Designing a minibinder for a DUF2835 protein

The target is a DUF2835 domain-containing protein from a Cellvibrionales bacterium, possibly just one domain of it: MVNKLTETDGVAEQYIVELAISKQELLKYYRGAASQISAVATDGQTILFPVTAIQPFVTHEGVFGRFQLQVNSQGRLLKISLQ

The starting minibinder is: SNEKLDLKELLEKALSEQDLGDLIGIASLLMGDSPSEIVKKIENMTKEEFIEFMDKLKEEIKKWGKEEGDEELAKALIKRVDEIKEKFKKYVAQ

Folding the sequences together gives this model.
């Protein structure tokens, strides 16, 4: 049975990150210098994910909160949600 | 091809996801609207109104840089918005 080879790549890992990105820090991303954010998860692992992923959570003060990241087996971000 | 094309469709063809994300993010942070409000405003603009919106955003960035004392970052952000504006204008001029 080889159905695992044909399955859509699903959630393989979940991480919790606490983000505290000020307005000024966030604007530095938007100047086009970097397309990814680096954050340390609660388990100590460094996670890279696209700046575009946090857009729904931007306020006039920046991006703050505790976020759950769901990634596939290849480390690709599938979902980010405010916890 | 014609002037009645939905701006949203035109933006998706003319600009990358990163271009749009940067523009919406800067606008949200400096103009006080949420990202979803910015998107709704843009979707209701004409091409000419969108160009004017980007020009207004550059003015807001300049004001912000002076008030915060960070004119170097303001200059870089203005340059980014200008790059997006010129990319959009080049696409629609064909």
């Amino acid at each position: 049975m080889v159905n695992k080879l044909t399955e859509t790549d699903g959630v393989a890992e979940q991480y919790i990150v606490e983000l505290a990105i000020s307005k000024q820090e966030l604007l530095k991303y938007y100047r086009g210098a970097a397309s990814q954010i680096s954050a340390v998860a609660t388990d100590g692992q460094t996670i890279l994910f696209p700046v575009t992923a946090i857009q729904p959570f931007v306020t006039h003060e920046g991006v703050f909160g505790r976020f759950q990241l769901q990634v596939n087996s290849q480390g690709r971000l599938l979902k980010i949600s405010l916890q | 091809s014609n002037e009645k094309l939905d701006l949203k469709e035109l933006l998706e063809k003319a600009l990358s996801e990163q271009d749009l994300g940067d523009l919406i993010g800067i606008a949200s942070l400096l103009m006080g609207d949420s990202p979803s409000e910015i998107v709704k405003k843009i979707e209701n603009m004409t091409k000419e109104e969108f160009i004017e919106f980007m020009d207004k955003l550059k003015e807001e960035i300049k004001k912000w840089g002076k008030e915060e004392g960070d004119e170097e970052l303001a200059k870089a952000l203005i340059k980014r918005v200008d790059e997006i504006k010129e990319k959009f204008k080049k696409y629609v001029a064909q």

Every structure and binding outcome here is a computed prediction, not a measurement.

What's the binding verdict on changing the binder's leucine 77 to phenylalanine? Strongly unfavorable: much weaker binding is predicted. The leucine, on the binder's fifth helix, packs against the target's Leu27 and Arg31, whereas the variant cannot be placed on the target with confidence. The rigid ring may be too bulky here. The starting design remains the incumbent, our best so far.

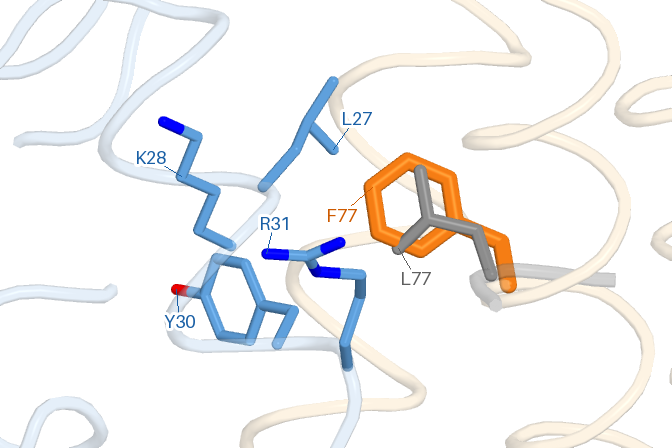
Leucine 77 to phenylalanine near the target's Leu27, Lys28, Tyr30 and Arg31, with the old side chain gray, the new one orange and target residues blue. These views use one predicted model apiece and draw its polar contacts as dashes; the description keeps to bonds found in a majority of the models.

Where does serine 28 to valine stand relative to the incumbent? Ahead, by prediction. On the second helix, the serine only grazes the target's Val58, while valine rests against both Val58 and Thr59. A branched, nonpolar side chain probably covers this patch better than a small hydroxyl. Elsewhere, the binder's Leu77 gains contact with the target's Tyr30, and its Pro35 loses the target's Gln55. This design becomes the incumbent.

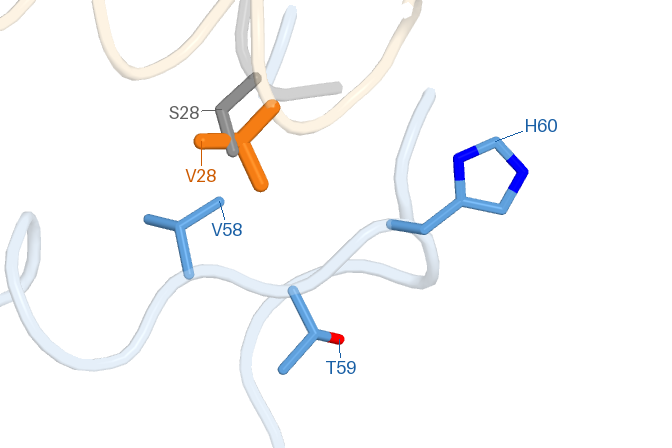
Serine 28 to valine, with the target's Val58, Thr59 and His60.

If we change glycine 32 to histidine, should we expect the binder to improve? No, expect no meaningful change. This loop glycine hardly reaches the target's His60. Histidine packs against it, as the binder's Leu29 now does too, but the added contact may only offset the lost flexibility of glycine. We keep the glycine.

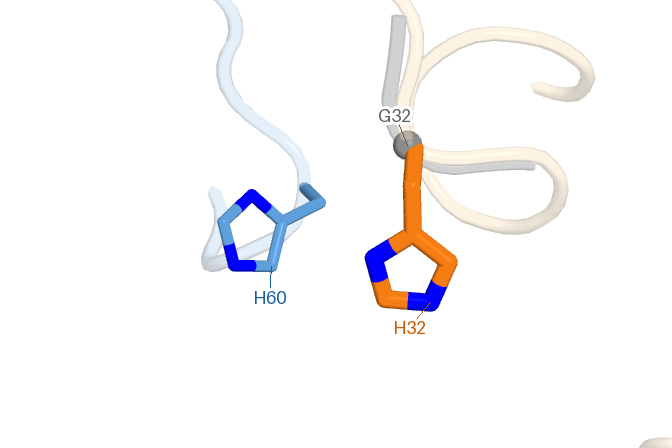
Glycine 32 to histidine, with the target's His60.

What's the verdict on arginine 80 to methionine? Much weaker predicted binding. The arginine, on the fifth helix, lies against the target's Arg31, while methionine gives up that contact and just brushes the target's Tyr30. Two arginines can lie together despite their like charges, and methionine may lack the reach or the polar tip to substitute. The incumbent stands.

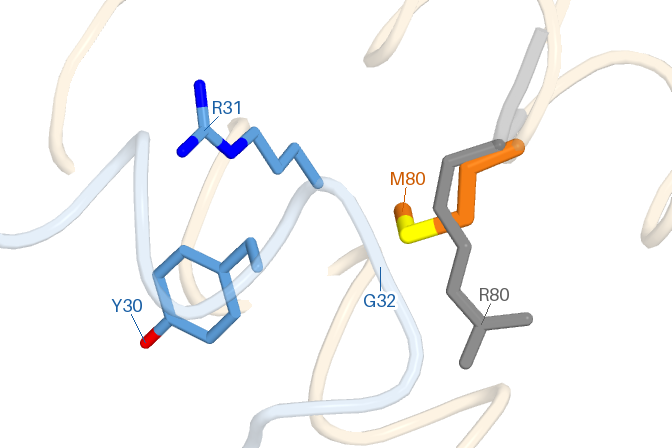
Arginine 80 to methionine, with the target's Tyr30, Arg31 and Gly32.

How does glycine 25 to serine compare with the incumbent? It comes out ahead in the prediction. The glycine, on the second helix, makes only faint contact with the target's Tyr30 and Val58. Serine packs against Tyr30 and hydrogen bonds to it, plausibly a good return for so small an addition. Although the binder's Leu77 loses contact with the target's Arg31, Ser25 joins Val28 in the new incumbent.

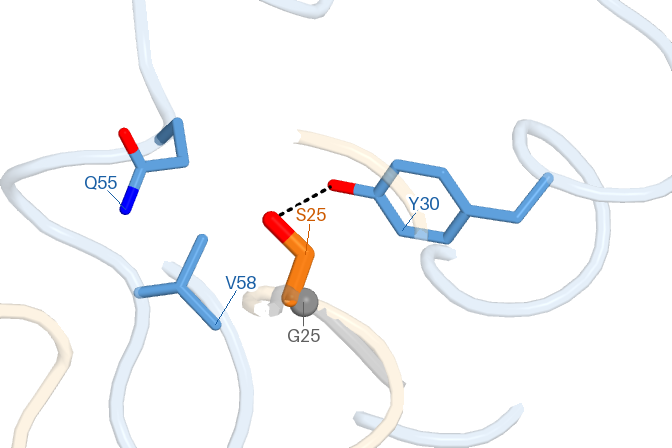
Glycine 25 to serine, with the target's Tyr30, Gln55 and Val58.

Should we expect an improvement from arginine 80 to phenylalanine? No, expect a steep decline. In the current incumbent, the arginine lies along the target's loop at Gly32 and Ala33. Phenylalanine leaves that loop and scarcely meets the target's Tyr30. As with methionine, a nonpolar replacement seems unable to hold arginine's place, so the arginine stays.

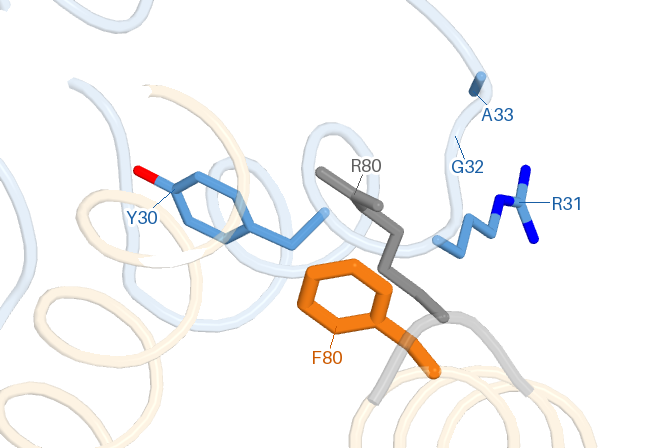
Arginine 80 to phenylalanine, with the target's Tyr30, Arg31, Gly32 and Ala33.

What do we make of leucine 29 to phenylalanine? Binding is predicted to be far weaker. This second-helix leucine nestles among the target's Lys23, Leu26, Leu27, Tyr30 and Val58, and its backbone hydrogen bonds to the target's Lys23 and His60. With phenylalanine, no reliable bound arrangement emerges. The likely lesson is that a pocket that fits leucine has little room for a ring. We keep the leucine.

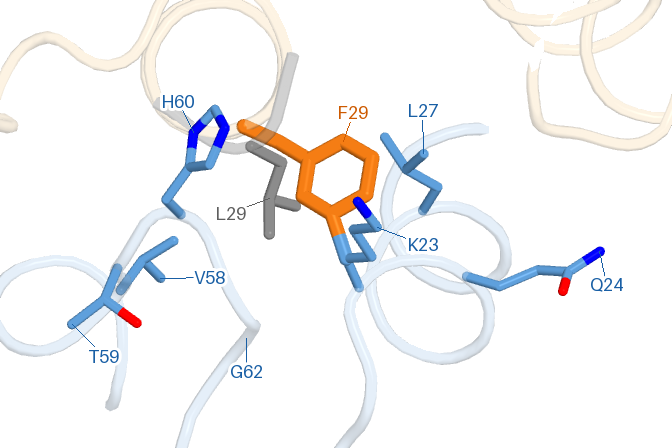
Leucine 29 to phenylalanine, with the target's Lys23, Gln24, Leu27, Val58, Thr59, His60 and Gly62.

Where does leucine 30 to arginine stand against the incumbent? Far behind, as computed. Also on the second helix, this leucine sits at the fringe of the target's Lys23, Leu27 and His60, yet replacing it leaves the docking uncertain. Such light contacts do not explain so large a loss. A positive charge near Lys23 may be unwelcome, or the leucine may support the binder's own fold. The change is dropped.

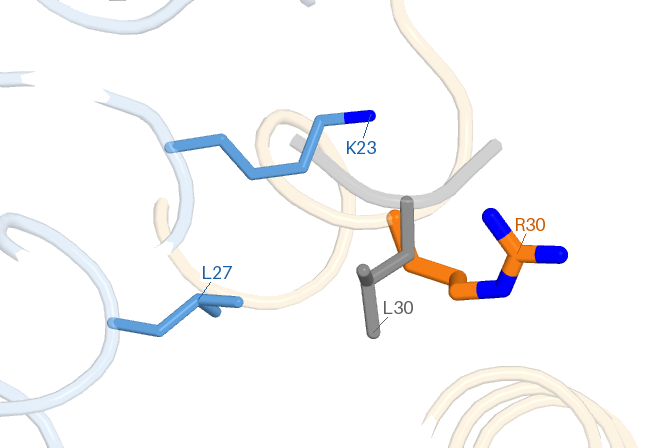
Leucine 30 to arginine, with the variant laid onto the earlier design's pose beside the target's Lys23 and Leu27.

If we change glycine 21 to glutamine, should the binder improve? No, expect a decline. The glycine, on the second helix, is only just in touch with the target's Gln55. Glutamine packs against both Thr52 and Gln55 of the target, but the binder's Ile26 loses the target's Leu27. Perhaps the longer side chain nudges the helix out of position. The incumbent keeps its glycine.

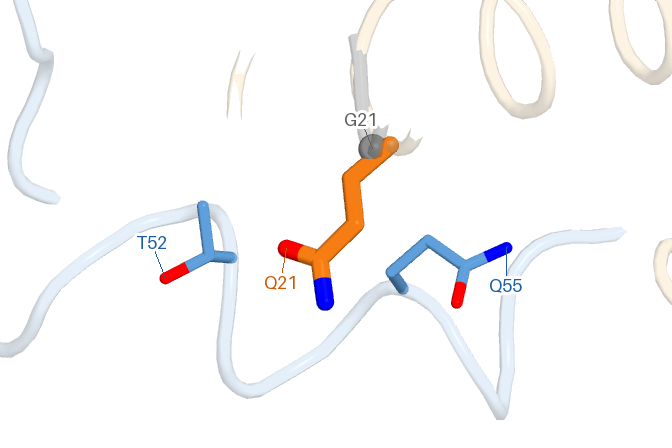
Glycine 21 to glutamine, with the target's Thr52 and Gln55.

What's the binding verdict on glutamine 18 to glutamate? Favorable: stronger binding is predicted. Both residues pack from the second helix against the target's Ala33, Ala34 and Thr52, and glutamate adds a hydrogen bond to the backbone of Ala34. A carboxylate is a good partner for a backbone NH, though that alone does not prove the bond causes the gain. The binder's Ile26 again loses the target's Leu27, so that loss need not be costly. Glu18 is carried into the new incumbent.

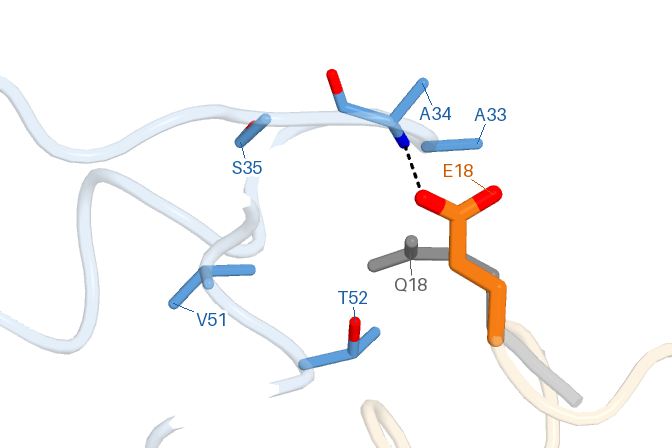
Glutamine 18 to glutamate, with the target's Ala33, Ala34, Ser35, Val51 and Thr52.

How does serine 25 to asparagine measure up to the incumbent? It is predicted to fall far behind. Asparagine keeps serine's packing and hydrogen bond with the target's Tyr30 and also reaches the target's Gln55. Elsewhere, the binder's Ile26 regains the target's Leu27, but its Glu18 loses the bond to the target's Ala34 and its Pro35 parts from the target's Pro56. The larger side chain may keep its local partner at the expense of the overall fit. Serine stays.

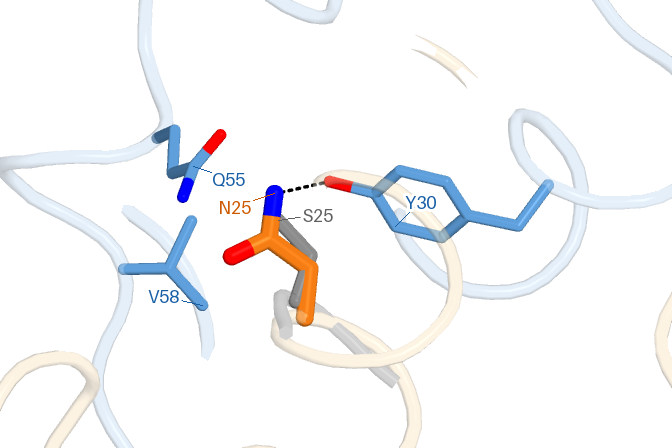
Serine 25 to asparagine, with the target's Tyr30, Gln55 and Val58.

Would leucine 73 to phenylalanine give us a better binder? No, expect a large decline. From the fifth helix, both side chains pack against the target's Leu27, Lys28 and Arg31, and the binder's Leu77 even regains that same Arg31. The contacts do not account for this result, although strain from the bulkier ring is a possibility. The incumbent is unchanged.

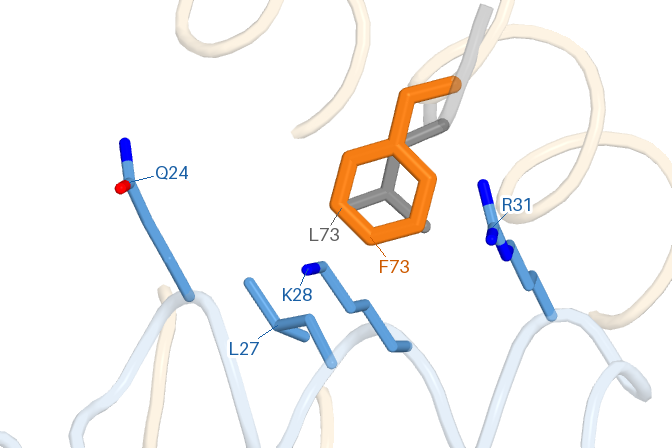
Leucine 73 to phenylalanine, with the target's Gln24, Leu27, Lys28 and Arg31.

What's the verdict on arginine 80 to phenylalanine now that Glu18 is present? Again, much weaker predicted binding. The ring trades arginine's contacts with the target's Gly32 and Ala33 for a glancing touch on its Tyr30. The binder's Ile26 regains the target's Leu27, but its Glu18 lets go of the target's Ala34 entirely. Arg80 may help seat that whole target loop, and we retain it.

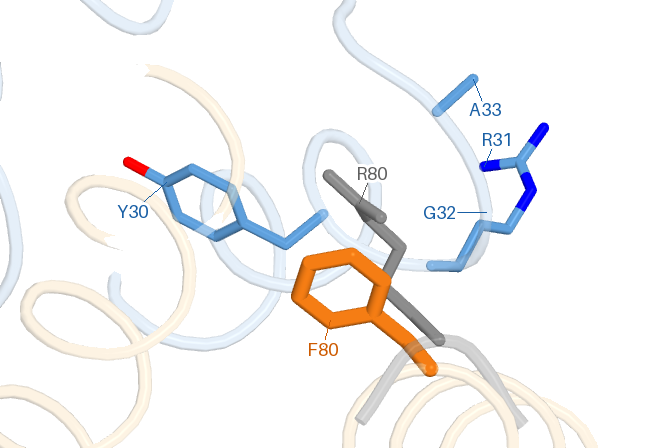
Arginine 80 to phenylalanine, with the target's Tyr30, Arg31, Gly32 and Ala33.

And where does leucine 30 to arginine stand against this newer incumbent? Far behind once more in the prediction. The leucine now packs against the target's Leu27, while the arginine variant again finds no dependable position on the target. This suggests that a long, charged side chain is a poor fit beside that nonpolar residue. Leucine stays.

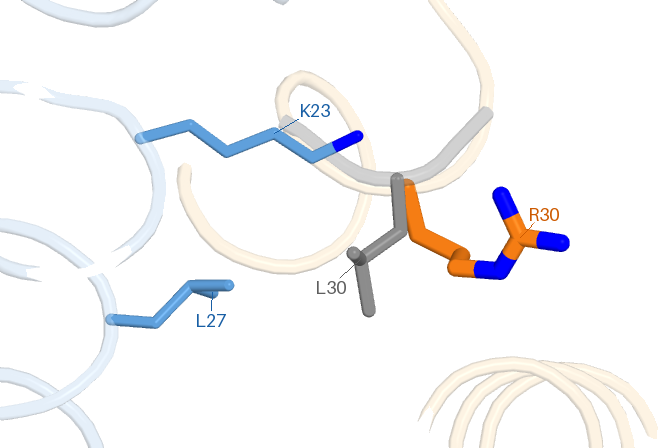
Leucine 30 to arginine, with the target's Lys23 and Leu27.

If we change glutamate 18 to methionine, should we expect an improvement? No, expect about the same binding. Methionine keeps the packing against the target's Ala33, Ala34 and Thr52 but lacks the bond to the Ala34 backbone, so that bond appears dispensable. Glutamine touches those same residues yet trails glutamate, a difference the contacts leave unexplained. Methionine's nonpolar surface may compensate for the missing bond. The incumbent keeps glutamate.

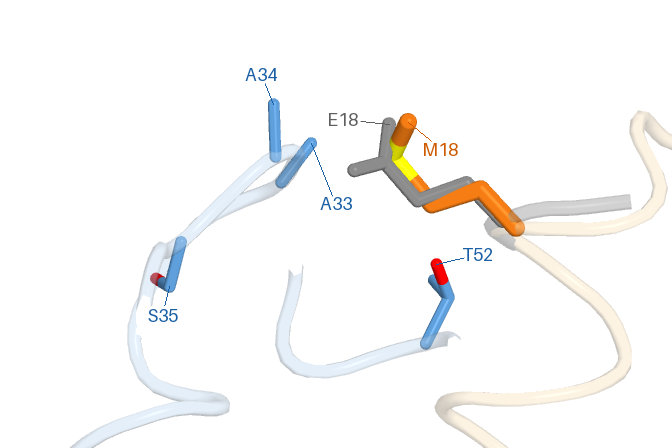
Glutamate 18 to methionine, with the target's Ala33, Ala34, Ser35 and Thr52.

What's the binding verdict on leucine 73 to aspartate? Strongly unfavorable, according to the prediction. Aspartate forms a salt bridge with the target's Arg31 but surrenders leucine's packing against the target's Leu27, Lys28 and Arg31. The binder's Leu77 regains Arg31, while its Glu18 and Arg80 lose the target's Ala34 and Gly32, respectively. The ion pair probably cannot repay the cost of putting a charge where a nonpolar side chain sat. We discard the change.

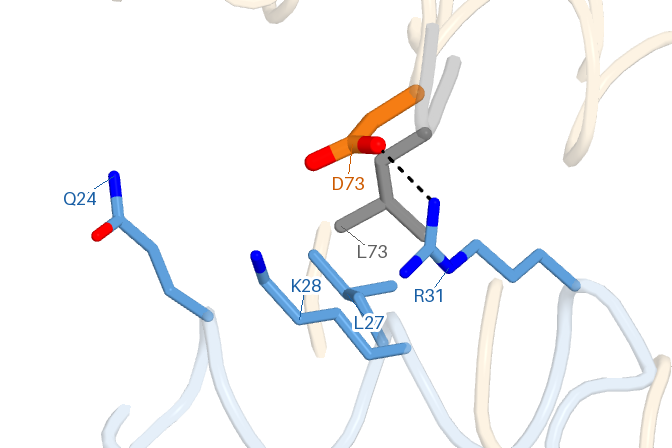
Leucine 73 to aspartate, with the target's Gln24, Leu27, Lys28 and Arg31.

Where does leucine 73 to threonine stand relative to the incumbent? Level with it in predicted binding. Threonine no longer reaches the target's Leu27 but still packs against its Lys28 and Arg31. Taken with phenylalanine and aspartate, this suggests that the position wants an uncharged side chain of modest size, and that touching Leu27 from here is optional. With nothing gained, leucine remains.

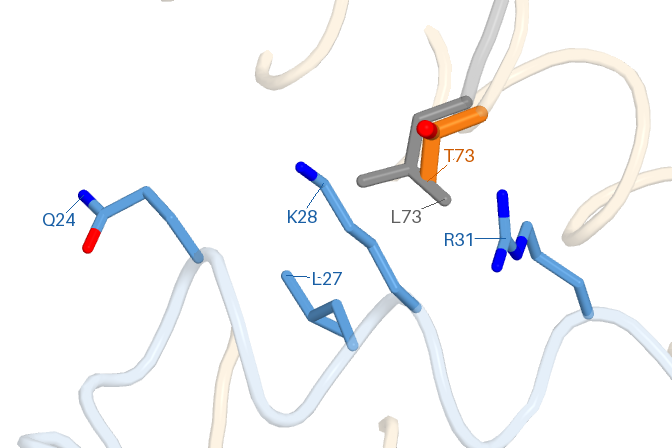
Leucine 73 to threonine, with the target's Gln24, Leu27, Lys28 and Arg31.

Should we expect alanine 76 to glutamate to improve the binder? No, expect no real change. The alanine, on the fifth helix, packs against the target's Arg31. Glutamate preserves that contact and adds a salt bridge, while the binder's Glu18 loses its bond to the target's Ala34. Salt bridges often bring little net benefit because both charges must shed water, and that may apply here. We keep the alanine.

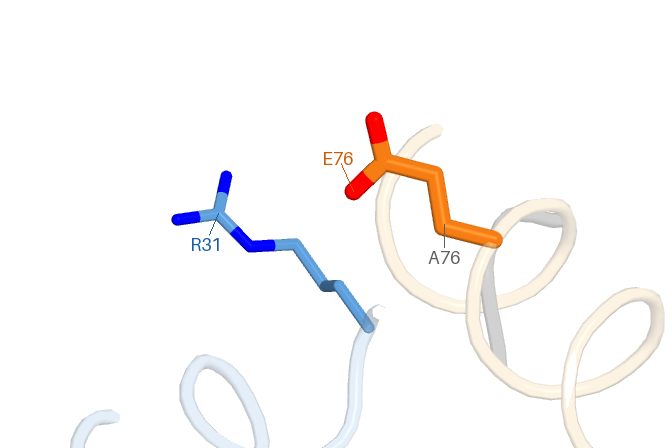
Alanine 76 to glutamate, with the target's Arg31.

The best design overall combines serine 28 to valine, glycine 25 to serine and glutamine 18 to glutamate. It is predicted to bind far better than the starting design, and its interface is modelled with confidence.

Its sequence is: SNEKLDLKELLEKALSEEDLGDLISIAVLLMGDSPSEIVKKIENMTKEEFIEFMDKLKEEIKKWGKEEGDEELAKALIKRVDEIKEKFKKYVAQ

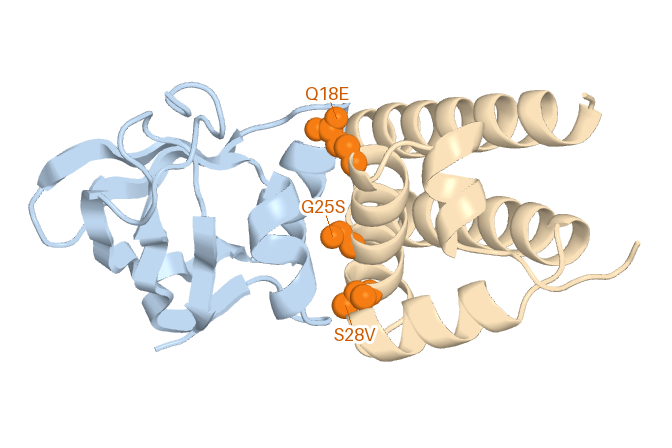
The whole final complex, with the target pale blue, the binder pale orange and the side chains that differ from the start as orange spheres.

So what does this target want from a binder? The predictions favor a close, largely nonpolar fit around the target's Leu27 and Tyr30. The binder's Leu29 sits at the heart of it, with backbone hydrogen bonds to the target's Lys23 and His60, supported by the binder's Leu30, Leu77 and a modest, uncharged residue at 73, either leucine or threonine. The binder's Asp22, Ile26, Pro35 and Trp64 also make contact, but their importance is untested.

Around that center, the predictions favor a small hydrogen-bonding serine at 25 for the target's Tyr30 and a branched valine at 28 for its Val58 and Thr59. Along the target's loop from Gly32 to Ala34, they favor arginine at 80 and glutamate or methionine at 18.

They argue against phenylalanine at 29, 73 or 77, arginine at 30, aspartate at 73, methionine or phenylalanine at 80, and enlarging position 21 to glutamine or 25 to asparagine. Histidine at 32 and glutamate at 76 add contacts without predicted benefit, so a new contact is best judged by how the whole interface fits around it.